Engineer: The target is a DUF2249 domain-containing protein from Vulcanimicrobiota bacterium: MDNQKRIVRLDNRGLAPPEPMMRILTTIEDFDRDTILVANMDREPIFLFAELHDRGFAYSCDPEIGGGYLLKVYRE

The starting antibody Fv, numbered sequentially along each chain, is: VH: EVQLVQSGAEVKKPGESLKISCRGSGYDFAAYFLGWVRQMPGKGLEWMGIIFIFFDITRYSPSFQGQVTISADKSINTAYLQWSSLKASDTAMYYCARVDEYVSRPPDDKEYWGQGTLVTVSS VL: DIQMTQSPSSLSASVGDRVTITCRASQSIKKYLNWYQQKPGKTPKLLIYAASNLQSGVPSRFSGSGSGTDFTLTISSLQPEDFATYYCQQIGPNGQISFGQGTKVEIK

Backbone model:
């Protein structure tokens, strides 16, 4: 089941507001349950998390070796 | 230079409506969150809510949900805090503040607050 | 909903004293905690962000520590200009922001 997921990748490093949040929200708008966003981030986007939850998405945001974060977003 | 300039002090009676403003300049106003903070006389700071102006997304602290309206007009770089019917307990200093979407410091390593708007509600 | 409890609510200290203010969250907020200073009639000033990072332009006598639920602001050698009220502020993963009740620091 999970082995059939489609991965959409974004690199949000080096981008200024509002681009990281805009690109994430625009990209996930039409996601089905079989699609996962994987995004590289400079910082932990804490205010995005409440918005994701309100839109029916789950997420993880883990620090990476060398700095930055790896954000994953998918429908619950 | 980045500035947040708030509208002037208000003296109102209970039951009157009020809309106070916070105008941003020197930065991409719509790209940031803007928050409102209340400080009642002699009391501490209370977070009221935030607005992400670009998406018109608001989040209220629970005690302020339904008590005030936070809005913005990005065409004139201005955010608003609004009451439909003031109470004496709304007497306070109100600050606006620029808020980054991240838990860390904003990209320019600075924080900005408006100068405050004193609202006095008395009969 | 995350409650922030500061202690003490007030304290008196002499110039040169080490001052410690604590803040406790009702549930883990990781390091998502800021410390603010406010002087009478002035806007709040950010001192410490993300629990332990000194904001640009803030004197090194200020430091922050902690993670999870328990946090501390320390002023290593109190100066006359440090007479103020101090607030912790959480920025929770739910996107909700709240302040502690404040700690008034008075000079003896």
């Amino acid at each position: 089941m999970d082995n059939q997921k489609r991965i959409v990748r974004l690199d949000n490093r080096g981008l200024a507001p509002p681009e990281p949040m805009m690109r994430i929200l625009t990209t996930i708008e039409d996601f089905d349950r079989d699609t996962i966003l994987v995004a590289n981030m400079d910082r932990e986007p804490i205010f995005l998390f409440a918005e994701l939850h309100d839109r029916g998405f789950a997420y993880s945001c883990d620090p990476e070796i060398g700095g930055g974060y790896l954000l994953k977003v998918y429908r619950e | 230079e980045v500035q947040l300039v708030q509208s002037g002090a208000e003296v109102k009676k209970p039951g009157e409506s009020l809309k106070i403003s916070c105008r941003g300049s020197g930065y991409d106003f719509a790209a940031y969150f803007l928050g409102w903070v209340r400080q009642m006389p002699g009391k501490g700071l209370e977070w009221m809510g935030i607005i992400f102006i670009f998406f018109d997304i608001t989040r209220y602290s629970p005690s302020f949900q339904g008590q005030v309206t936070i809005s913005a007009d990005k065409s004139i770089n201005t955010a608003y805090l609004q009451w439909s019917s003031l109470k004496a307990s709304d007497t306070a200093m109100y600050y606006c503040a620029r808020v980054d979407e991240y838990v860390s410091r904003p990209p320019d390593d600075k924080e900005y607050w408006g100068q405050g708007t004193l609202v006095t509600v008395s009969s | 909903d995350i409650q922030m409890t500061q202690s003490p609510s007030s304290l008196s200290a002499s110039v040169g004293d080490r001052v410690t203010i604590t803040c406790r969250a009702s549930q883990s907020i990781k390091k998502y905690l800021n410390w603010y200073q406010q002087k009478p009639g002035k806007t709040p000033k950010l001192l410490i962000y993300a629990a332990s990072n000194l904001q640009s332009g803030v004197p090194s006598r200020f430091s922050g520590s902690g993670s999870g639920t328990d946090f501390t602001l320390t002023i290593s050698s109190l100066q006359p200009e440090d007479f103020a009220t101090y607030y912790c502020q959480q920025i929770g993963p739910n996107g909700q922001i709240s302040f502690g009740q404040g700690t008034k620091v008075e000079i003896k």

Analyst: All structures and binding effects here come from computation, not measurement.

Engineer: Is the binder predicted to be weaker or stronger with VH A31I/F55T?

Analyst: Weaker. VH A31 lies against target P17 and P18, and VH F55 covers target M21, M22 and L25. The variant has no reliable pose. Isoleucine may crowd the prolines, or threonine may be too small and polar for the hydrophobic helix face.

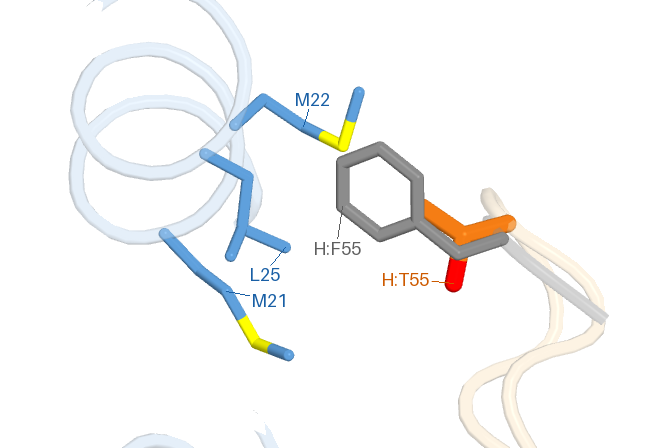
VH F55T near target M21, M22 and L25, with the old side chain gray, the new one orange and target residues blue. The close-ups each come from a single predicted structure, whose polar contacts are dashed; the text goes by what most predictions agree on, which may be fewer bonds.

Engineer: What is the net effect of VH R105I with VL G95Y?

Analyst: A net loss in predicted binding. VH R105 has a backbone hydrogen bond to target R43, while VL G95 grazes target I46, F47 and A50. The variant's placement is uncertain, but tyrosine may not fit where glycine does, or branched isoleucine may distort CDR-H3.

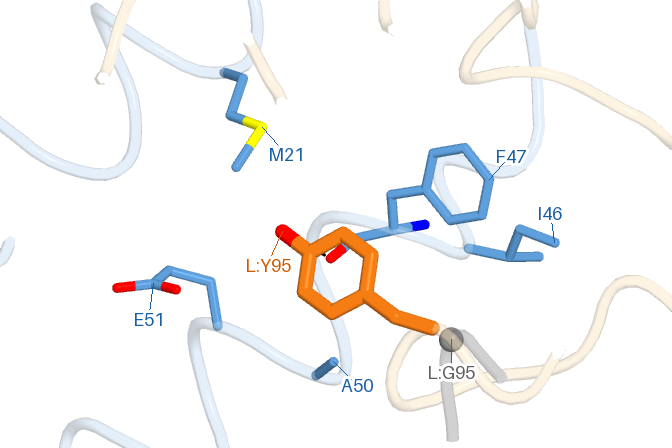
VL G95Y near target I46, F47 and A50.

Engineer: Does VH I57L/D100A raise, lower or preserve binding?

Analyst: It is expected to preserve it. Leucine at VH 57 rests on target E51 as isoleucine does. Alanine at VH 100 gives up a salt bridge to target R43 and only brushes target F47. The VH R105 hydrogen bond and VH P107's contact with target P17 also go, so these interactions appear dispensable.

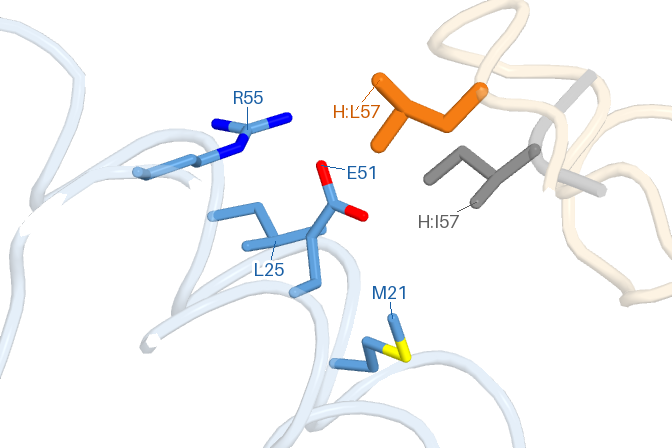
VH I57L near target E51 and R55.

Engineer: Does VH E101L with VL Y32L strengthen the hold on the target?

Analyst: No, predicted binding gets much weaker, and no dependable pose emerges. VH E101 lightly touches target P20, M21 and P45 through F47. VL Y32 hydrogen-bonds to target E44 and presses against both it and target I46. Leucine cannot supply that bond, a plausible cost, though either edit could be responsible.

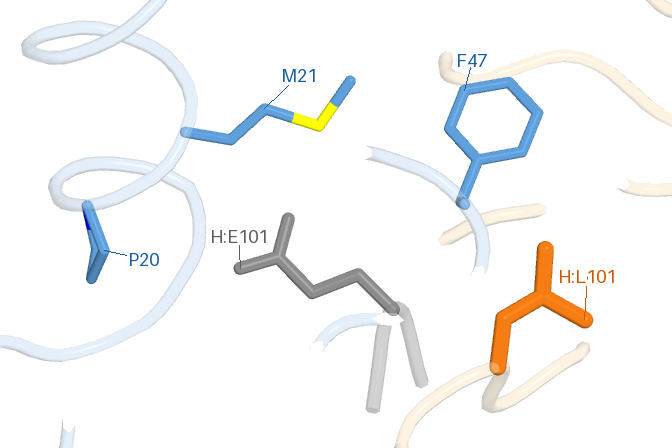
VH E101L near target P20, M21 and F47.

Engineer: Weaker or stronger with VH F54Y and VL I91F?

Analyst: Neither, by prediction. Tyrosine at VH 54 keeps the ring against target P18 and M22. VL I91 nestles against target I46 and F47, whereas phenylalanine only skims I46, so the larger side chain brings no extra packing.

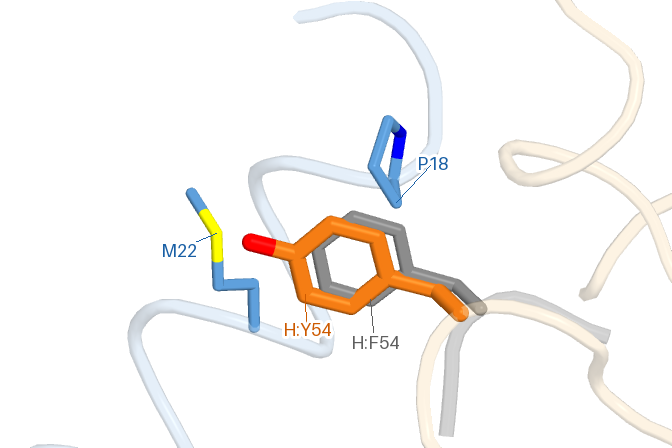
VH F54Y near target P18 and M22.

Engineer: What is the net effect of altering the running best with VH S104N?

Analyst: No net effect is predicted. Serine at this CDR-H3 position just reaches target R43, and asparagine adds only a glancing touch on target Y69. VH P107 leaves target P17, again without evident cost.

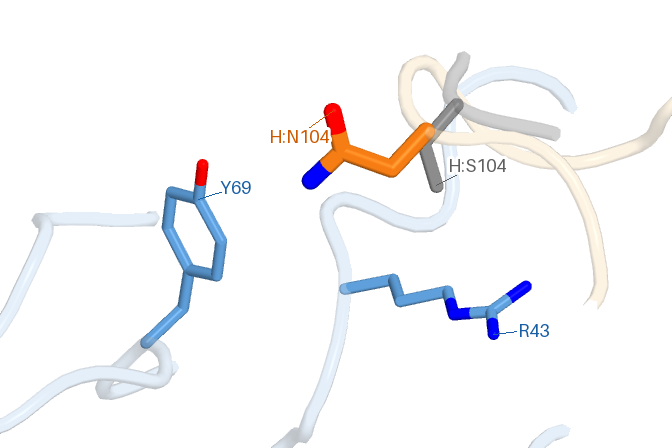
VH S104N near target R43 and Y69.

Engineer: Does VH F54Y alone raise, lower or preserve binding?

Analyst: It preserves modelled binding. Both rings cover target P18 and M22, so the hydroxyl seems to add little. This also suggests that VL I91F is roughly neutral in the earlier pair.

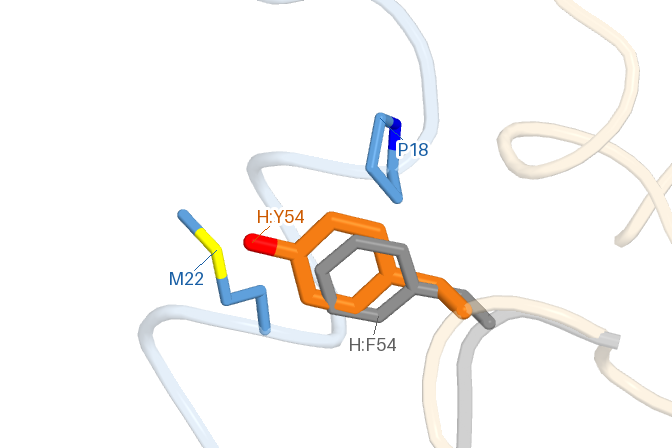
VH F54Y near target P18 and M22.

Engineer: Does VH I50M/E101T strengthen the hold?

Analyst: No, computed binding stays roughly where it is. Methionine at VH 50 takes over isoleucine's hydrophobic contact with target F47. Threonine at VH 101 grazes target P17 and F47, and VH P107 loses P17. Glutamate thus looks unnecessary at VH 101, which casts some suspicion on VL Y32L, although leucine at VH 101 could have its own cost.

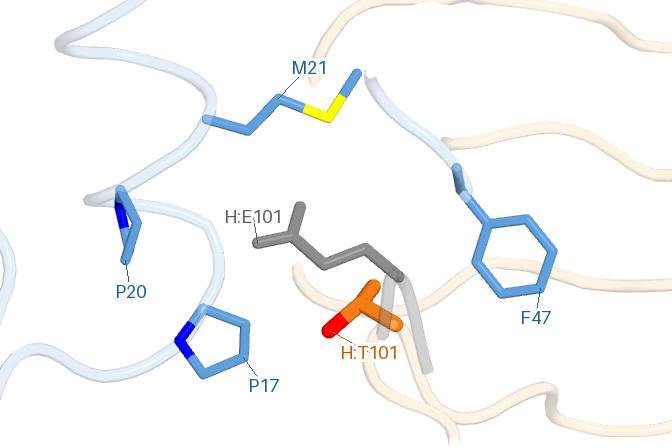
VH E101T near target P17, P20, M21 and F47.

Engineer: Weaker or stronger with VH R59L/P107G?

Analyst: Much weaker in the prediction, with no trustworthy pose. VH R59 forms salt bridges with target E51 and D54, which leucine cannot replace. VH P107's contact with target P17 disappears harmlessly in other variants, so I suspect the lost charge, but glycine could also loosen CDR-H3.

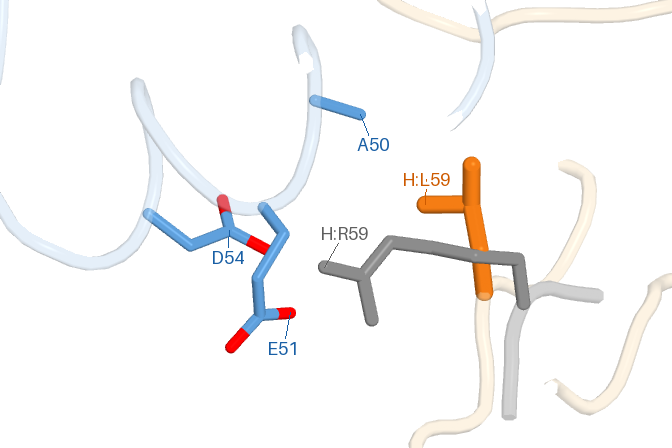
VH R59L near target A50, E51 and D54.

Engineer: What is the net effect of VH D100S/P106R?

Analyst: A net gain in predicted binding, making this the running best. VH P106 hardly reaches target R43, whereas arginine lies along it and forms a salt bridge with target D42, despite the nearby like charge. Serine at VH 100 drops the bridge to target R43, but VH D109 picks it up.

VH Y32 gains packing on target P17 and VH V103 on target E44, while the VH R105 and P107 contacts go. The loop seems to resettle with better charge pairing, though neither edit can be credited alone.

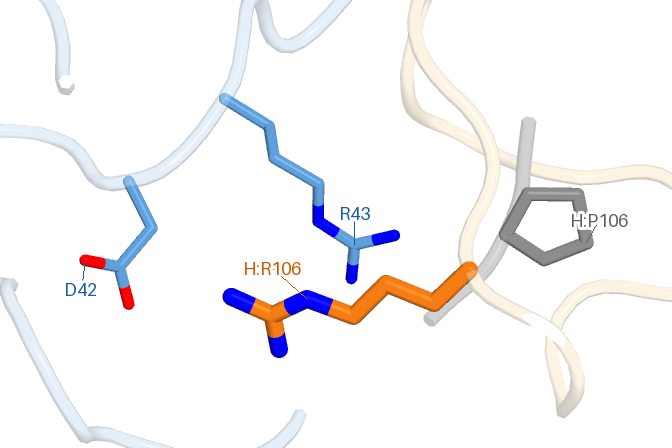
VH P106R near target D42 and R43, with the old binder laid onto the new pose.

Engineer: Does adding VL G92S raise, lower or preserve binding?

Analyst: It raises predicted binding and is carried forward. Neither glycine nor serine makes a lasting target contact, but neighboring VL P93 gains a backbone-to-backbone hydrogen bond with target A50. Serine is less flexible and may steady CDR-L3 in a suitable shape.

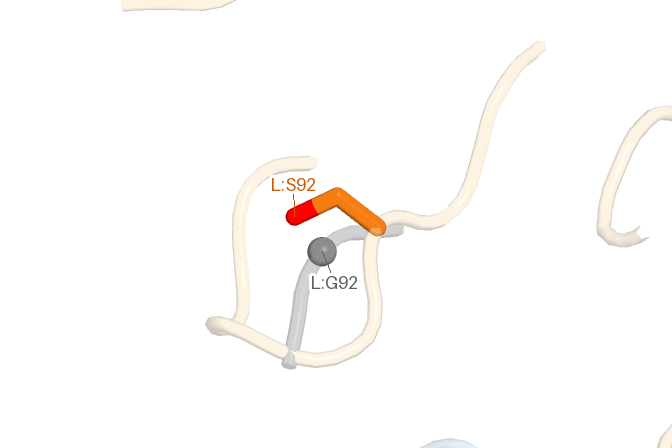
VL G92S, with no target residue close enough to be drawn.

Engineer: Does VH F52Q/K110E strengthen the hold?

Analyst: Yes, it strengthens computed binding and joins the running best. VH F52 sits against target P18 and M21, while glutamine merely brushes P18. VH 110 has no persistent target contact with either charge. Elsewhere, VH F55 gains packing on target M21 and VH E101 gains a backbone-to-backbone hydrogen bond with target F47, while VH R59 loses its bond to target A50's backbone. Removing the ring may let neighbors settle, or the charge reversal may act indirectly, but the contacts don't decide it.

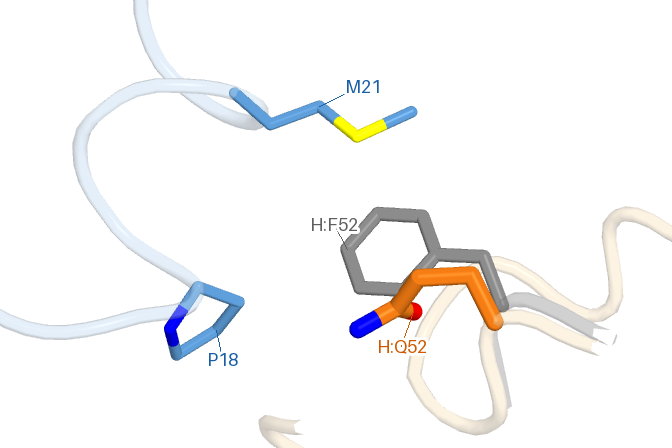
VH F52Q near target P18 and M21.

Engineer: Weaker or stronger with VH V103G and VL I97N?

Analyst: Weaker, as modelled. Glycine at VH 103 keeps the backbone hydrogen bond with target E44 but loses valine's packing on target E44 and I46. Polar asparagine at VL 97 scarcely meets target F47, which isoleucine covers. VL I91 also loses F47, and VH S104 loses its backbone bond to target R43, although VH D109 gains packing there. Thinner hydrophobic cover on target I46 and F47 is the likely cost.

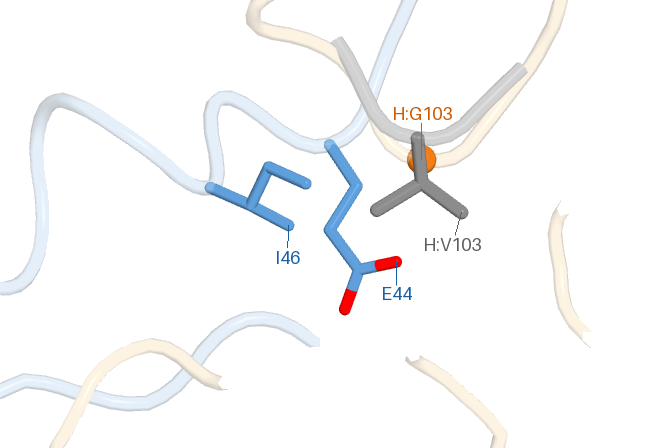
VH V103G near target E44 and I46.

Engineer: What is the net effect of VH V99T with VL N94S?

Analyst: No net effect on predicted binding, so the running best stands. Threonine resembles valine in shape and still meets target F47. VL 94 only skims target A50 either way. VH S104 gains packing on target R43, while VH A31 loses target P17.

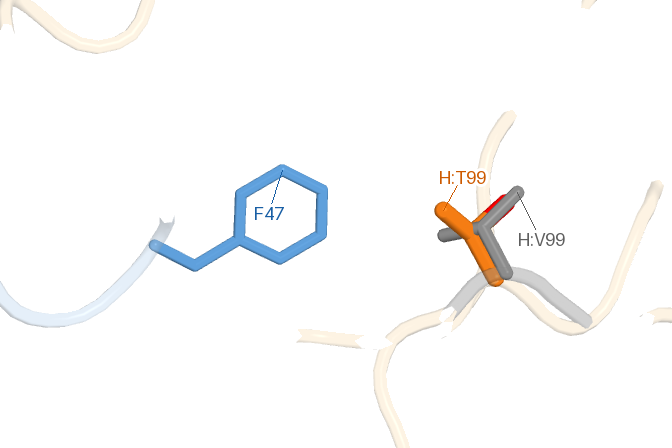
VH V99T near target F47.

Engineer: Does VL N94S alone raise, lower or preserve binding?

Analyst: It is predicted to preserve it and is not kept. Both polar side chains make only marginal contact with target A50, which suggests a tolerant position at the edge of the interface.

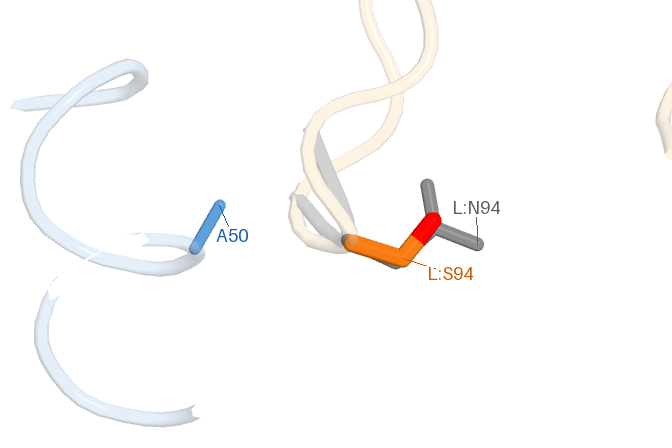
VL N94S near target A50.

Engineer: Which design is best overall?

Analyst: The one with VH F52Q/D100S/P106R/K110E and VL G92S. Its predicted binding is far better than the starting design's, and its interface is modelled with confidence: VH: EVQLVQSGAEVKKPGESLKISCRGSGYDFAAYFLGWVRQMPGKGLEWMGIIQIFFDITRYSPSFQGQVTISADKSINTAYLQWSSLKASDTAMYYCARVSEYVSRRPDDEEYWGQGTLVTVSS VL: DIQMTQSPSSLSASVGDRVTITCRASQSIKKYLNWYQQKPGKTPKLLIYAASNLQSGVPSRFSGSGSGTDFTLTISSLQPEDFATYYCQQISPNGQISFGQGTKVEIK

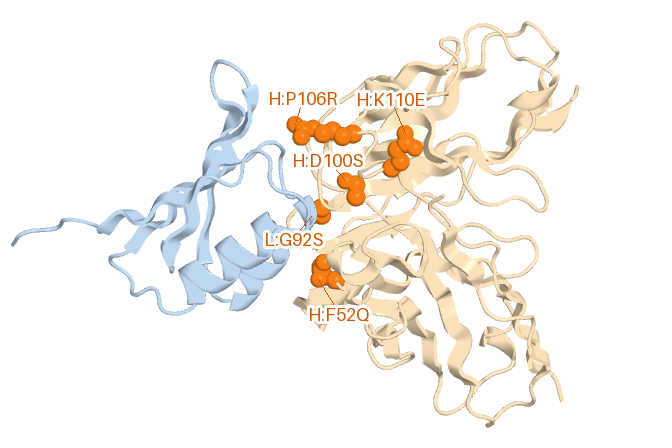
The final complex, with the target pale blue, the binder pale orange and side chains that differ from the start as orange spheres.

Engineer: What does this target want from a binder?

Analyst: The predictions favor hydrophobic cover on target I46 and F47, supplied by VH F33, I50, V99 and V103 and VL I91 and I97. They also favor rings at VH 54 and 55 against target P18, M21 and M22, though VH 52 does not need one.

Around that core, they favor matched charges and hydrogen bonds: VH R59 with target E51 and D54, VH R106 with target D42, VH D109 with target R43, and VL Y32 with target E44. Backbone hydrogen bonds from VH E101, VH V103 and VL P93 complete the fit, with serine preferred to glycine at VL 92.

Conservative swaps bring little predicted change. The predictions argue against stripping side-chain bulk from VH F55, VH V103 or VL I97, putting leucine in place of VH R59 or VL Y32, and adding bulk at VH A31 or VL G95. Each of those warnings comes from paired edits, so the individual blame remains uncertain.